# Editing a nanobody against a Selenomonas endonuclease domain

Acidic side chains, a lysine, histidines and aromatic rings share one patch of helix and loop on this target. A binder must cover the nonpolar parts while finding partners for the polar groups it takes away from water. The target is an endonuclease domain-containing protein from an uncultured Selenomonas species, possibly just one domain of it, and the binder is a nanobody.

Target sequence: MRHFRATPYAKARSKELRRDMTASERHLWYDYLSKHTPRFHRQRPIGPYVADFFCPDATLIIELDGDVHGGEAQIQHDDQRTHYLENYGFRIIRFRSKDIFKNFEGICAEIENAIGDPTIKGKRY

Starting nanobody: QVQLVESGGGLVQAGGSLRLSCAASGRSLRNLTFGWFRQAPGKEREFVAAISWSDGSTYYADSVKGRFTISRDNAKNTVYLQMNSLKPEDTAVYYCAARYYFGDYDDPSKYLYWGQGTQVTVSS

This is the structural model for those sequences.
């Protein structure tokens, strides 16, 4: 599928992000997703965007949202990103970064549910 | 999501053997670590053994090492605890539990799914 080709910027950004993962991203990756079946990829470039985590078999993207305050520009960027990815068949599920530490096993259970139920998407907070 | 059902408990004389079974049902069982815990009256829940479904790695409490063996049967989605050389101190309710996190396998607070428990009584 040629319309999913990563841009040169996204490829470079993906390599940088894999080197500098946040504590929440490291926890989710190393303690759960890295040995998961079906397989996940981290910091995967998809078109102009970099997905935090991506499961090809479920066409599922997992995003960890920080505590950044949402402004009008941020809301429009998040909507544009979501629209682009969903238009090409990807699903996006979002968790707060702090919940990765506060409710890790619950987050893992929600991810398992999302893999098995394609109607599950969006913010899980 | 994930349901766990223990069986195989009972009354046995000291020195005897029992095999506990934990039948698991649900999705993505291969991403789980399964643990056996036990709880005697008036005591806290105690780690016994754990097995990672994916690679079969096993872990044991010192008190049962060499006497108990944890195993799994992928075809039956079942985890087993073979208990040999049983002692009265092994008397407890035994619980099967499951979790996704790879570390802290001996911490019951980290386990998300629990069975109902099965009683093991070892008479002297």
């Amino acid at each position: 599928m040629r319309h999913f080709r990563a841009t040169p910027y996204a490829k470079a950004r993906s390599k940088e992000l894999r080197r500098d993962m946040t504590a929440s991203e490291r926890h989710l990756w190393y303690d759960y997703l890295s040995k998961h079946t079906p397989r996940f990829h981290r910091q995967r470039p998809i078109g102009p965007y970099v997905a935090d985590f991506f499961c090809p078999d479920a066409t599922l993207i997992i995003e960890l949202d920080g505590d950044v305050h949402g402004g009008e520009a941020q809301i429009q960027h998040d909507d544009q990103r979501t629209h682009y990815l969903e238009n090409y068949g990807f699903r996006i599920i979002r968790f707060r970064s702090k919940d990765i530490f506060k409710n890790f096993e619950g987050i893992c259970a929600e991810i398992e549910n999302a893999i098995g139920d394609p109607t599950i998407k969006g913010k899980r907070y | 999501q994930v349901q766990l059902v223990e069986s195989g408990g009972g009354l046995v004389q000291a020195g005897g053997s029992l095999r506990l079974s934990c039948a698991a049902s649900g999705r993505s069982l291969r991403n789980l670590t399964f643990g056996w815990f036990r709880q005697a009256p008036g005591k806290e829940r105690e780690f016994v053994a754990a097995i990672s479904w994916s690679d079969g790695s096993t872990y044991y409490a010192d008190s049962v090492k060499g006497r108990f063996t944890i195993s799994r049967d992928n075809a039956k989605n079942t985890v087993y605890l073979q208990m040999n050389s049983l002692k009265p101190e092994d008397t407890a309710v035994y619980y099967c539990a499951a979790r996704y996190y790879f570390g802290d396998y001996d911490d019951p607070s980290k386990y998300l799914y629990w069975g109902q428990g099965t009683q093991v009584t070892v008479s002297s």

Every structure and binding outcome here is computed, and none is measured. Residues are numbered sequentially along each chain, without an antibody numbering scheme.

At the start, the binder's CDR1 loop meets target H36, T37, E112 and G116. Its CDR3 loop spans the surface from target H27 to K35 and the helix carrying F104 to E112, with binder R99 forming a salt bridge to target E105. Each mutant is built on the baseline, the best design so far, and compared with it.

## F102Q

Binder F102, in CDR3, lies against target D31, Y32 and K35. My read on F102Q is a probable gain in predicted affinity, and it becomes the baseline.

Glutamine only grazes target D31, while in CDR2, W53 now meets target K35 and H36, and S54 meets K35. A flexible polar side chain may suit these charged neighbors better than a phenyl ring and let CDR2 approach.

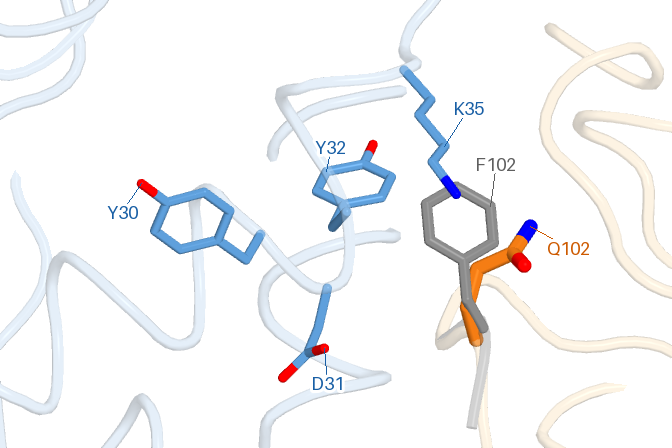
F102Q beside target D31, Y32 and K35, with the old side chain gray, the new one orange and target residues blue. Dashes in these pictures mark polar contacts in a single prediction; a bond that most other predictions lack is treated as absent in the text.

## R27K

In CDR1, R27 hydrogen-bonds to the backbone of target N113 and G116 and rests against G116. With R27K included, the binder is expected to track the baseline closely, so arginine stays.

Lysine keeps the charge but finds no lasting partner. Binder W53 also leaves target K35 and H36, while Q102 settles against target D31. The arginine's hydrogen bonds appear dispensable.

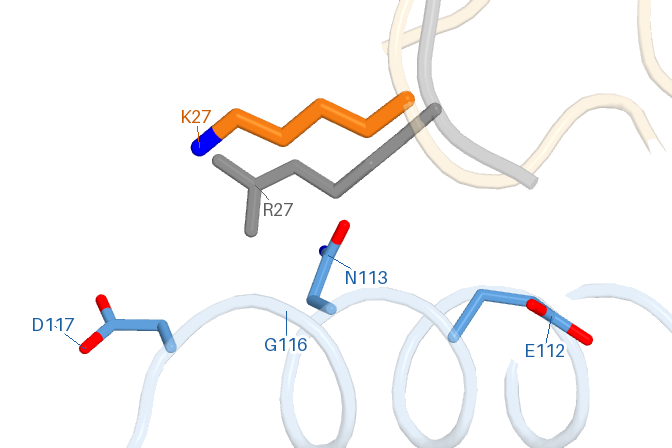
R27K near target E112, N113, G116 and D117.

## N31S

Binder N31, in CDR1, lies against target H36 and hydrogen-bonds to H36, E112 and the backbone of T37. The binder bearing N31S falls far below the baseline in the prediction.

No reliable bound arrangement emerges, so there are no new contacts to inspect. Serine is probably too short, and has too few bonding groups, to bridge the target's loop and helix as the amide does.

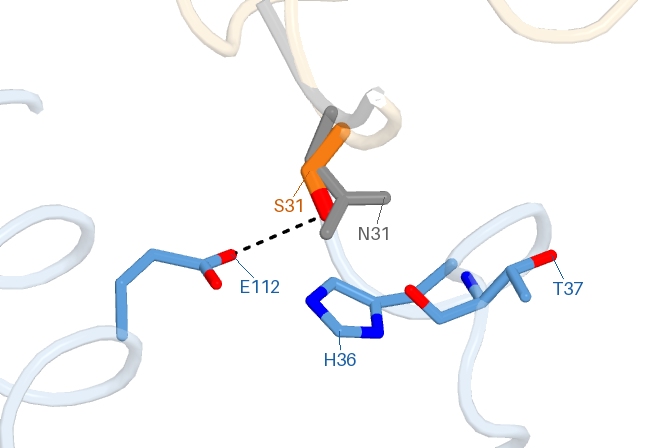
N31S with target H36, T37 and E112.

## N31D

This edit swaps the same amide, partner to target H36, T37 and E112, for a carboxylate of nearly identical shape. Here I read a large loss in predicted affinity.

The model again cannot place the binder with confidence. Aspartate's side chain cannot donate hydrogen bonds and would bring negative charge close to target E112. Together with serine, it suggests that both reach and donor ability matter.

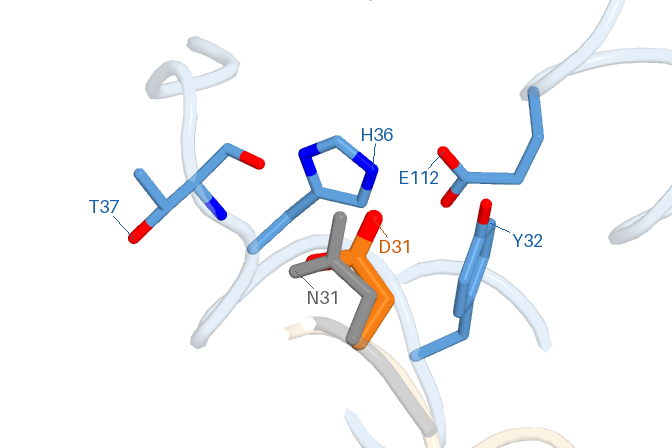
N31D laid onto the earlier design's pose, with target Y32, H36, T37 and E112.

## S28T + R30S

In CDR1, S28 touches and hydrogen-bonds to target E112, and R30 leans on target T37. With both edits present, the binder is expected to match the baseline, and neither is kept.

Threonine holds no persistent contact, and serine just brushes target T37. The original contacts seem to contribute little, although the two edits could be offsetting each other.

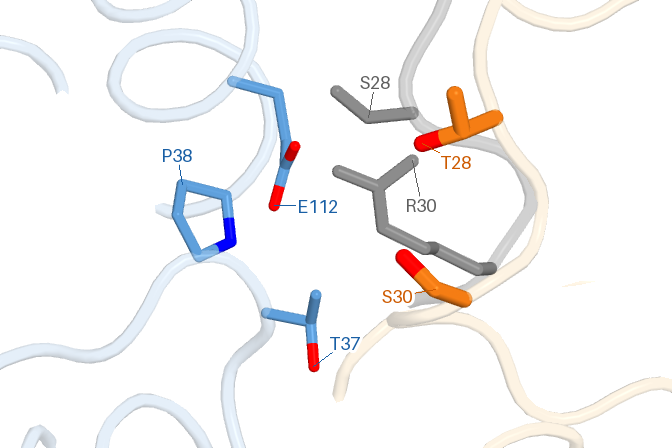
S28T + R30S near target T37, P38 and E112.

## S52R

Binder S52, in CDR2, has no regular partner on the target. The S52R mutant performs like the baseline in the model and is set aside.

Arginine puts positive charge near target K35, without an evident net penalty. Elsewhere, binder R27 shifts from target G116 toward A109 and N113, S28 releases target E112, and Q102 meets target D31. These changes may roughly balance.

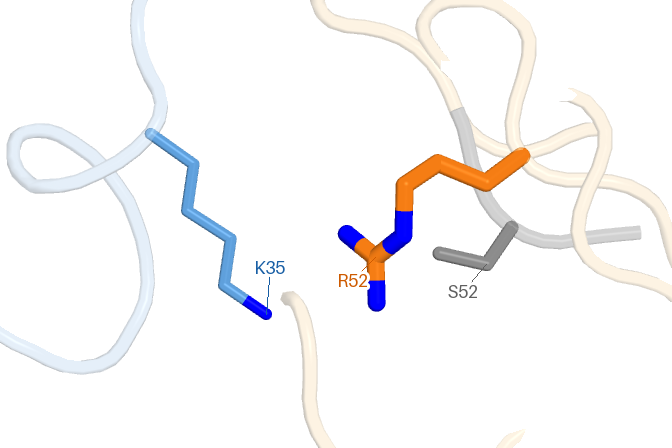
S52R near target K35.

## Y113Q

Binder Y113, at the end of CDR3, makes only glancing contact with target A109. My read on Y113Q is a probable loss in modeled affinity.

Glutamine makes no sustained target contact. In CDR1, S28 loses target E112, R27 stops resting on G116 and gains a bond to N113, and N31 moves against E112. The tyrosine's slight contact hardly explains the loss, so its ring may support the binder's own loops.

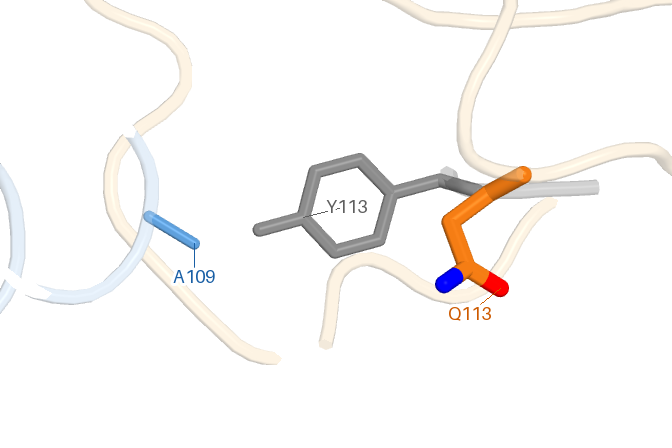
Y113Q near target A109.

## R27E

This edit reverses the charge of binder R27, which contacts target G116 and the backbone of N113. As long as R27E is included, the binder is predicted to underperform the baseline.

Glutamate finds no stable partner, and binder W53 loses target H36. Lysine also gives up the arginine's contacts, at no apparent cost, so the likelier problem is negative charge near target E112 and D117.

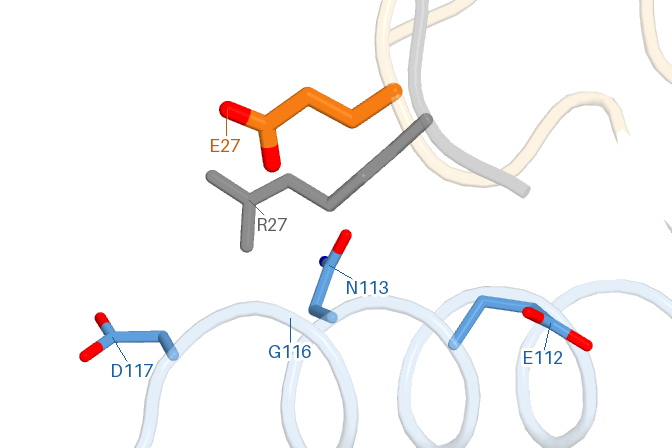
R27E near target E112, N113, G116 and D117.

## S28T + Q102F

Binder S28 hydrogen-bonds to target E112, and Q102, which here reverts to phenylalanine, skims target D31. The binder bearing this pair is predicted to do far worse than the baseline.

Threonine touches target E112 without the hydrogen bond. Phenylalanine lies against target K35, while binder W53 loses H36 and S54 loses K35. The first mutant makes the returning ring a reasonable suspect, but threonine may share responsibility.

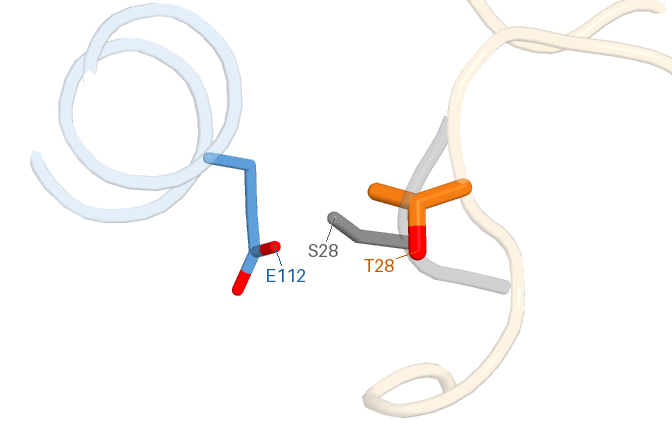
The S28T edit beside target E112.

## K110H

In CDR3, K110 is only marginally in contact with target E105. For K110H, I read no real difference in predicted affinity, so lysine stays.

Histidine is just as peripheral, and binder Q102 gains contact with target D31. Despite the nearby acid, a full positive charge seems to add little here.

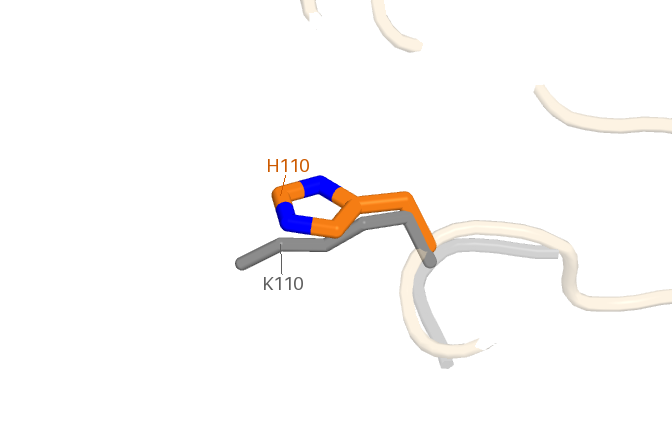
K110H, with no target residue close enough to be drawn.

## L112V

Binder L112, in CDR3, rests against target E105. With L112V in place, the binder is expected to trail the baseline.

Valine still reaches target E105, though binder S54 loses target K35. The contacts offer only a partial explanation. A shorter side chain, branched close to the backbone, may cover the glutamate's nonpolar stem less well.

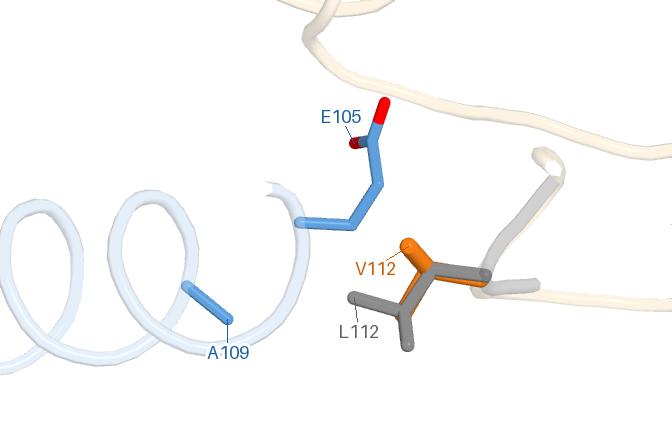
L112V with target E105 and A109.

## Y113M

This edit replaces the binder tyrosine at the edge of target A109 with a flexible, nonpolar chain. The binder bearing Y113M underperforms the baseline by a wide predicted margin.

Methionine does not engage the target. Binder R27 moves toward target A109 and N113, and S28 loses E112, but similar shifts are harmless with S52R. Since both polar and nonpolar replacements fare poorly, tyrosine's shape may matter for reasons the interface contacts do not show.

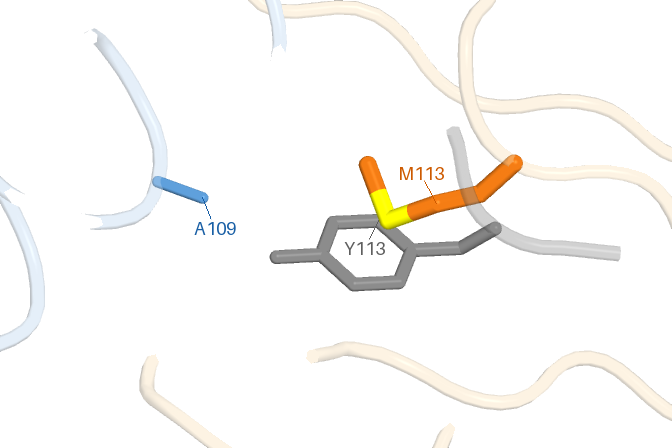
Y113M near target A109.

## Y100D

Binder Y100, in CDR3, nestles among target Y32, C108, A109 and E112, and its backbone hydrogen-bonds to E105. My read on Y100D is a steep drop in predicted affinity.

The mutant yields no trustworthy docked structure. Aspartate would strip a broad ring from a largely nonpolar surface and put an acid near target E105 and E112. Either effect could be costly.

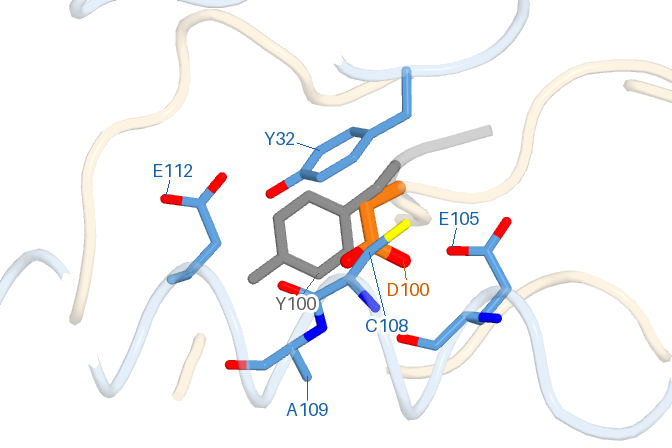
Y100D laid onto the earlier design's pose, with target Y32, E105, C108, A109 and E112.

## W53Q

In CDR2, W53 covers target K35 and H36. As long as it carries W53Q, the binder is expected to bind more weakly than the baseline.

Glutamine keeps only a faint contact with target K35. The indole probably offers a better surface for the lysine and histidine. However, those contacts vanish harmlessly with R27K, so tryptophan may also help shape its own loop.

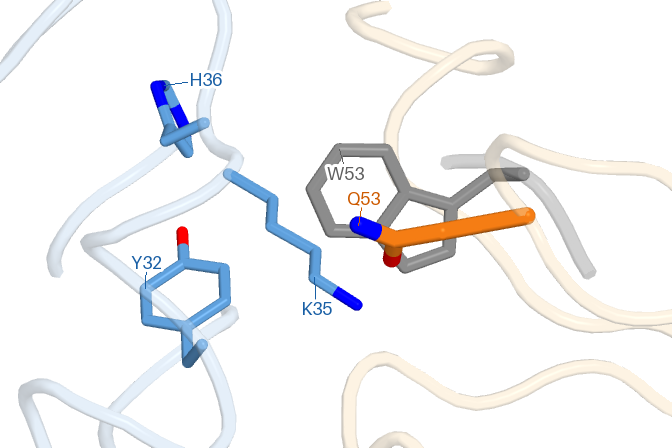
W53Q with target Y32, K35 and H36.

## S28L + R30Y

Binder S28 bonds to target E112, and R30 lies along target T37. The mutant with leucine and tyrosine in their places comes out below the baseline in the prediction.

Leucine touches target E112 and I115, and tyrosine keeps T37, but binder W53 and S54 lose their contacts around target K35 and H36. Added bulk in CDR1 may tilt CDR2 away, though neither edit can be singled out.

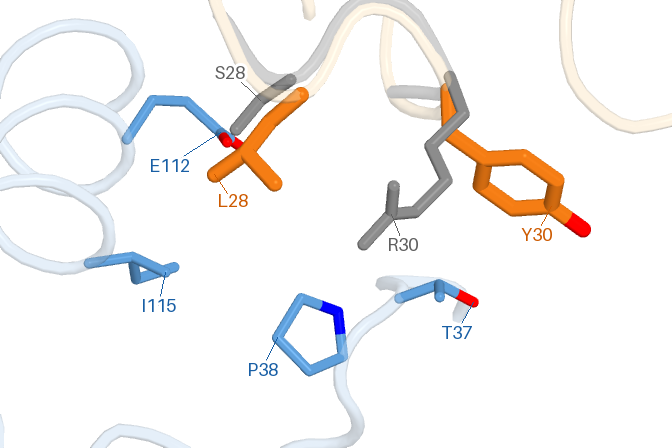
S28L + R30Y with target T37, P38, E112 and I115.

## S28G

This edit removes the binder side chain that hydrogen-bonds to target E112. I read S28G as a probable gain in computed affinity, and it joins F102Q in the baseline.

Glycine only brushes target E112, and no new contact explains the gain. Its small size or backbone freedom may help CDR1 settle. That would fit the absence of any gain in the mutants carrying threonine or leucine here.

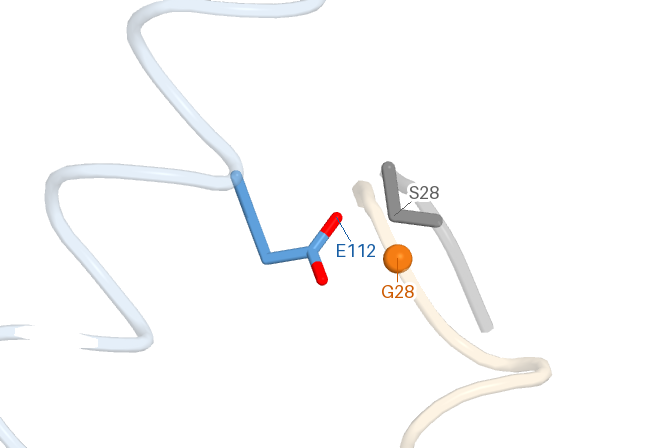
S28G beside target E112.

## R27P

In the updated baseline, binder R27 rests on target G116 and bonds to its backbone. With R27P included, the binder is predicted to stay level with the baseline, and the edit is not kept.

Proline lightly touches target E112 and N113. Positive charge thus appears optional here, and only the acidic replacement has carried a predicted cost.

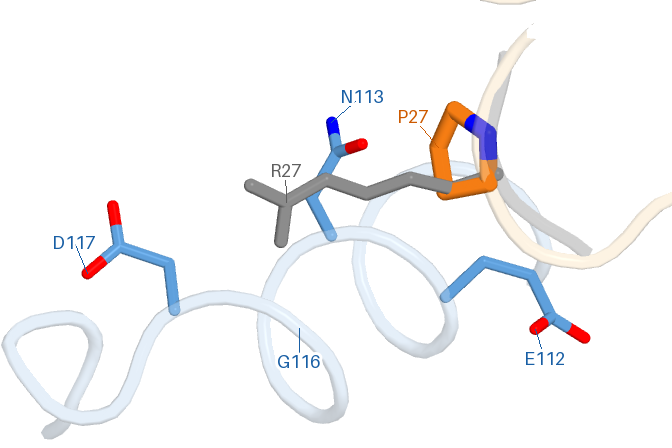
R27P near target E112, N113, G116 and D117.

## S54V + K110G

Binder S54 in CDR2 now only grazes target K35, as K110 in CDR3 does target E105. The binder bearing S54V + K110G outperforms the baseline in the model, and both edits are kept.

Valine sits against target K35, plausibly along its hydrocarbon stem, while glycine remains marginal to E105. The valine contact is an attractive explanation, but glycine could also relax CDR3, so the credit belongs to the pair.

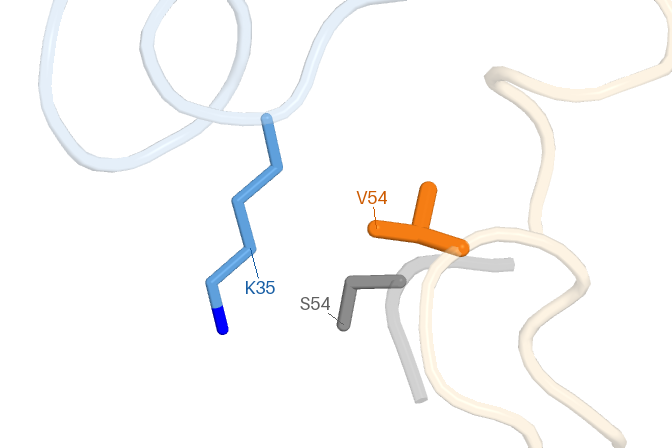
The S54V edit beside target K35.

## What this target wants from a binder

The best design combines S28G, S54V, F102Q and K110G. It is predicted to bind far better than the starting nanobody, with a confidently modeled interface.

Final nanobody: QVQLVESGGGLVQAGGSLRLSCAASGRGLRNLTFGWFRQAPGKEREFVAAISWVDGSTYYADSVKGRFTISRDNAKNTVYLQMNSLKPEDTAVYYCAARYYQGDYDDPSGYLYWGQGTQVTVSS

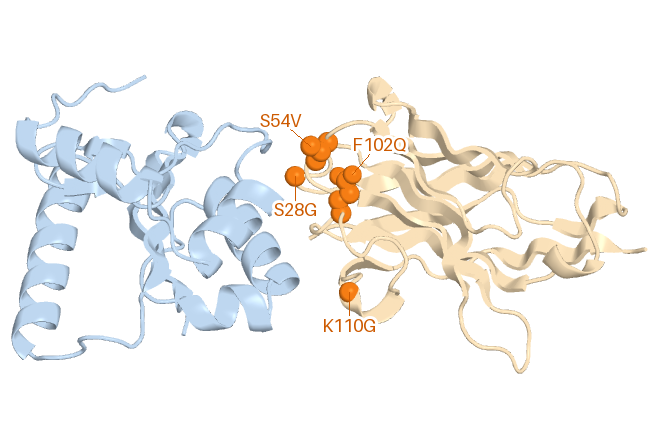
The final complex, with the target pale blue, the binder pale orange and side chains that differ from the start as orange spheres.

The predictions favor asparagine at binder position 31, linking target H36, T37 and E112, and tyrosine at 100, covering target Y32, C108, A109 and E112. Around target E105, the final model uses a salt bridge from binder R99, backbone hydrogen bonds from Y100 and Y101, and contact with L112, where leucine is preferred to valine. Binder Y101 also covers target H27, D31 and F104, although neither it nor R99 is tested by an edit.

Near target K35, the predictions favor glutamine over phenylalanine at binder position 102, and valine at 54 when paired with glycine at 110. They also favor glycine at 28, and keeping binder W53 and Y113 even though neither is a prominent contact in the final model.

The changes to avoid, by these predictions, are acids at binder positions 27, 31 and 100, a shorter side chain at 31, loss of the rings at 53 and 113, and bulky hydrophobic residues at 28 and 30 together.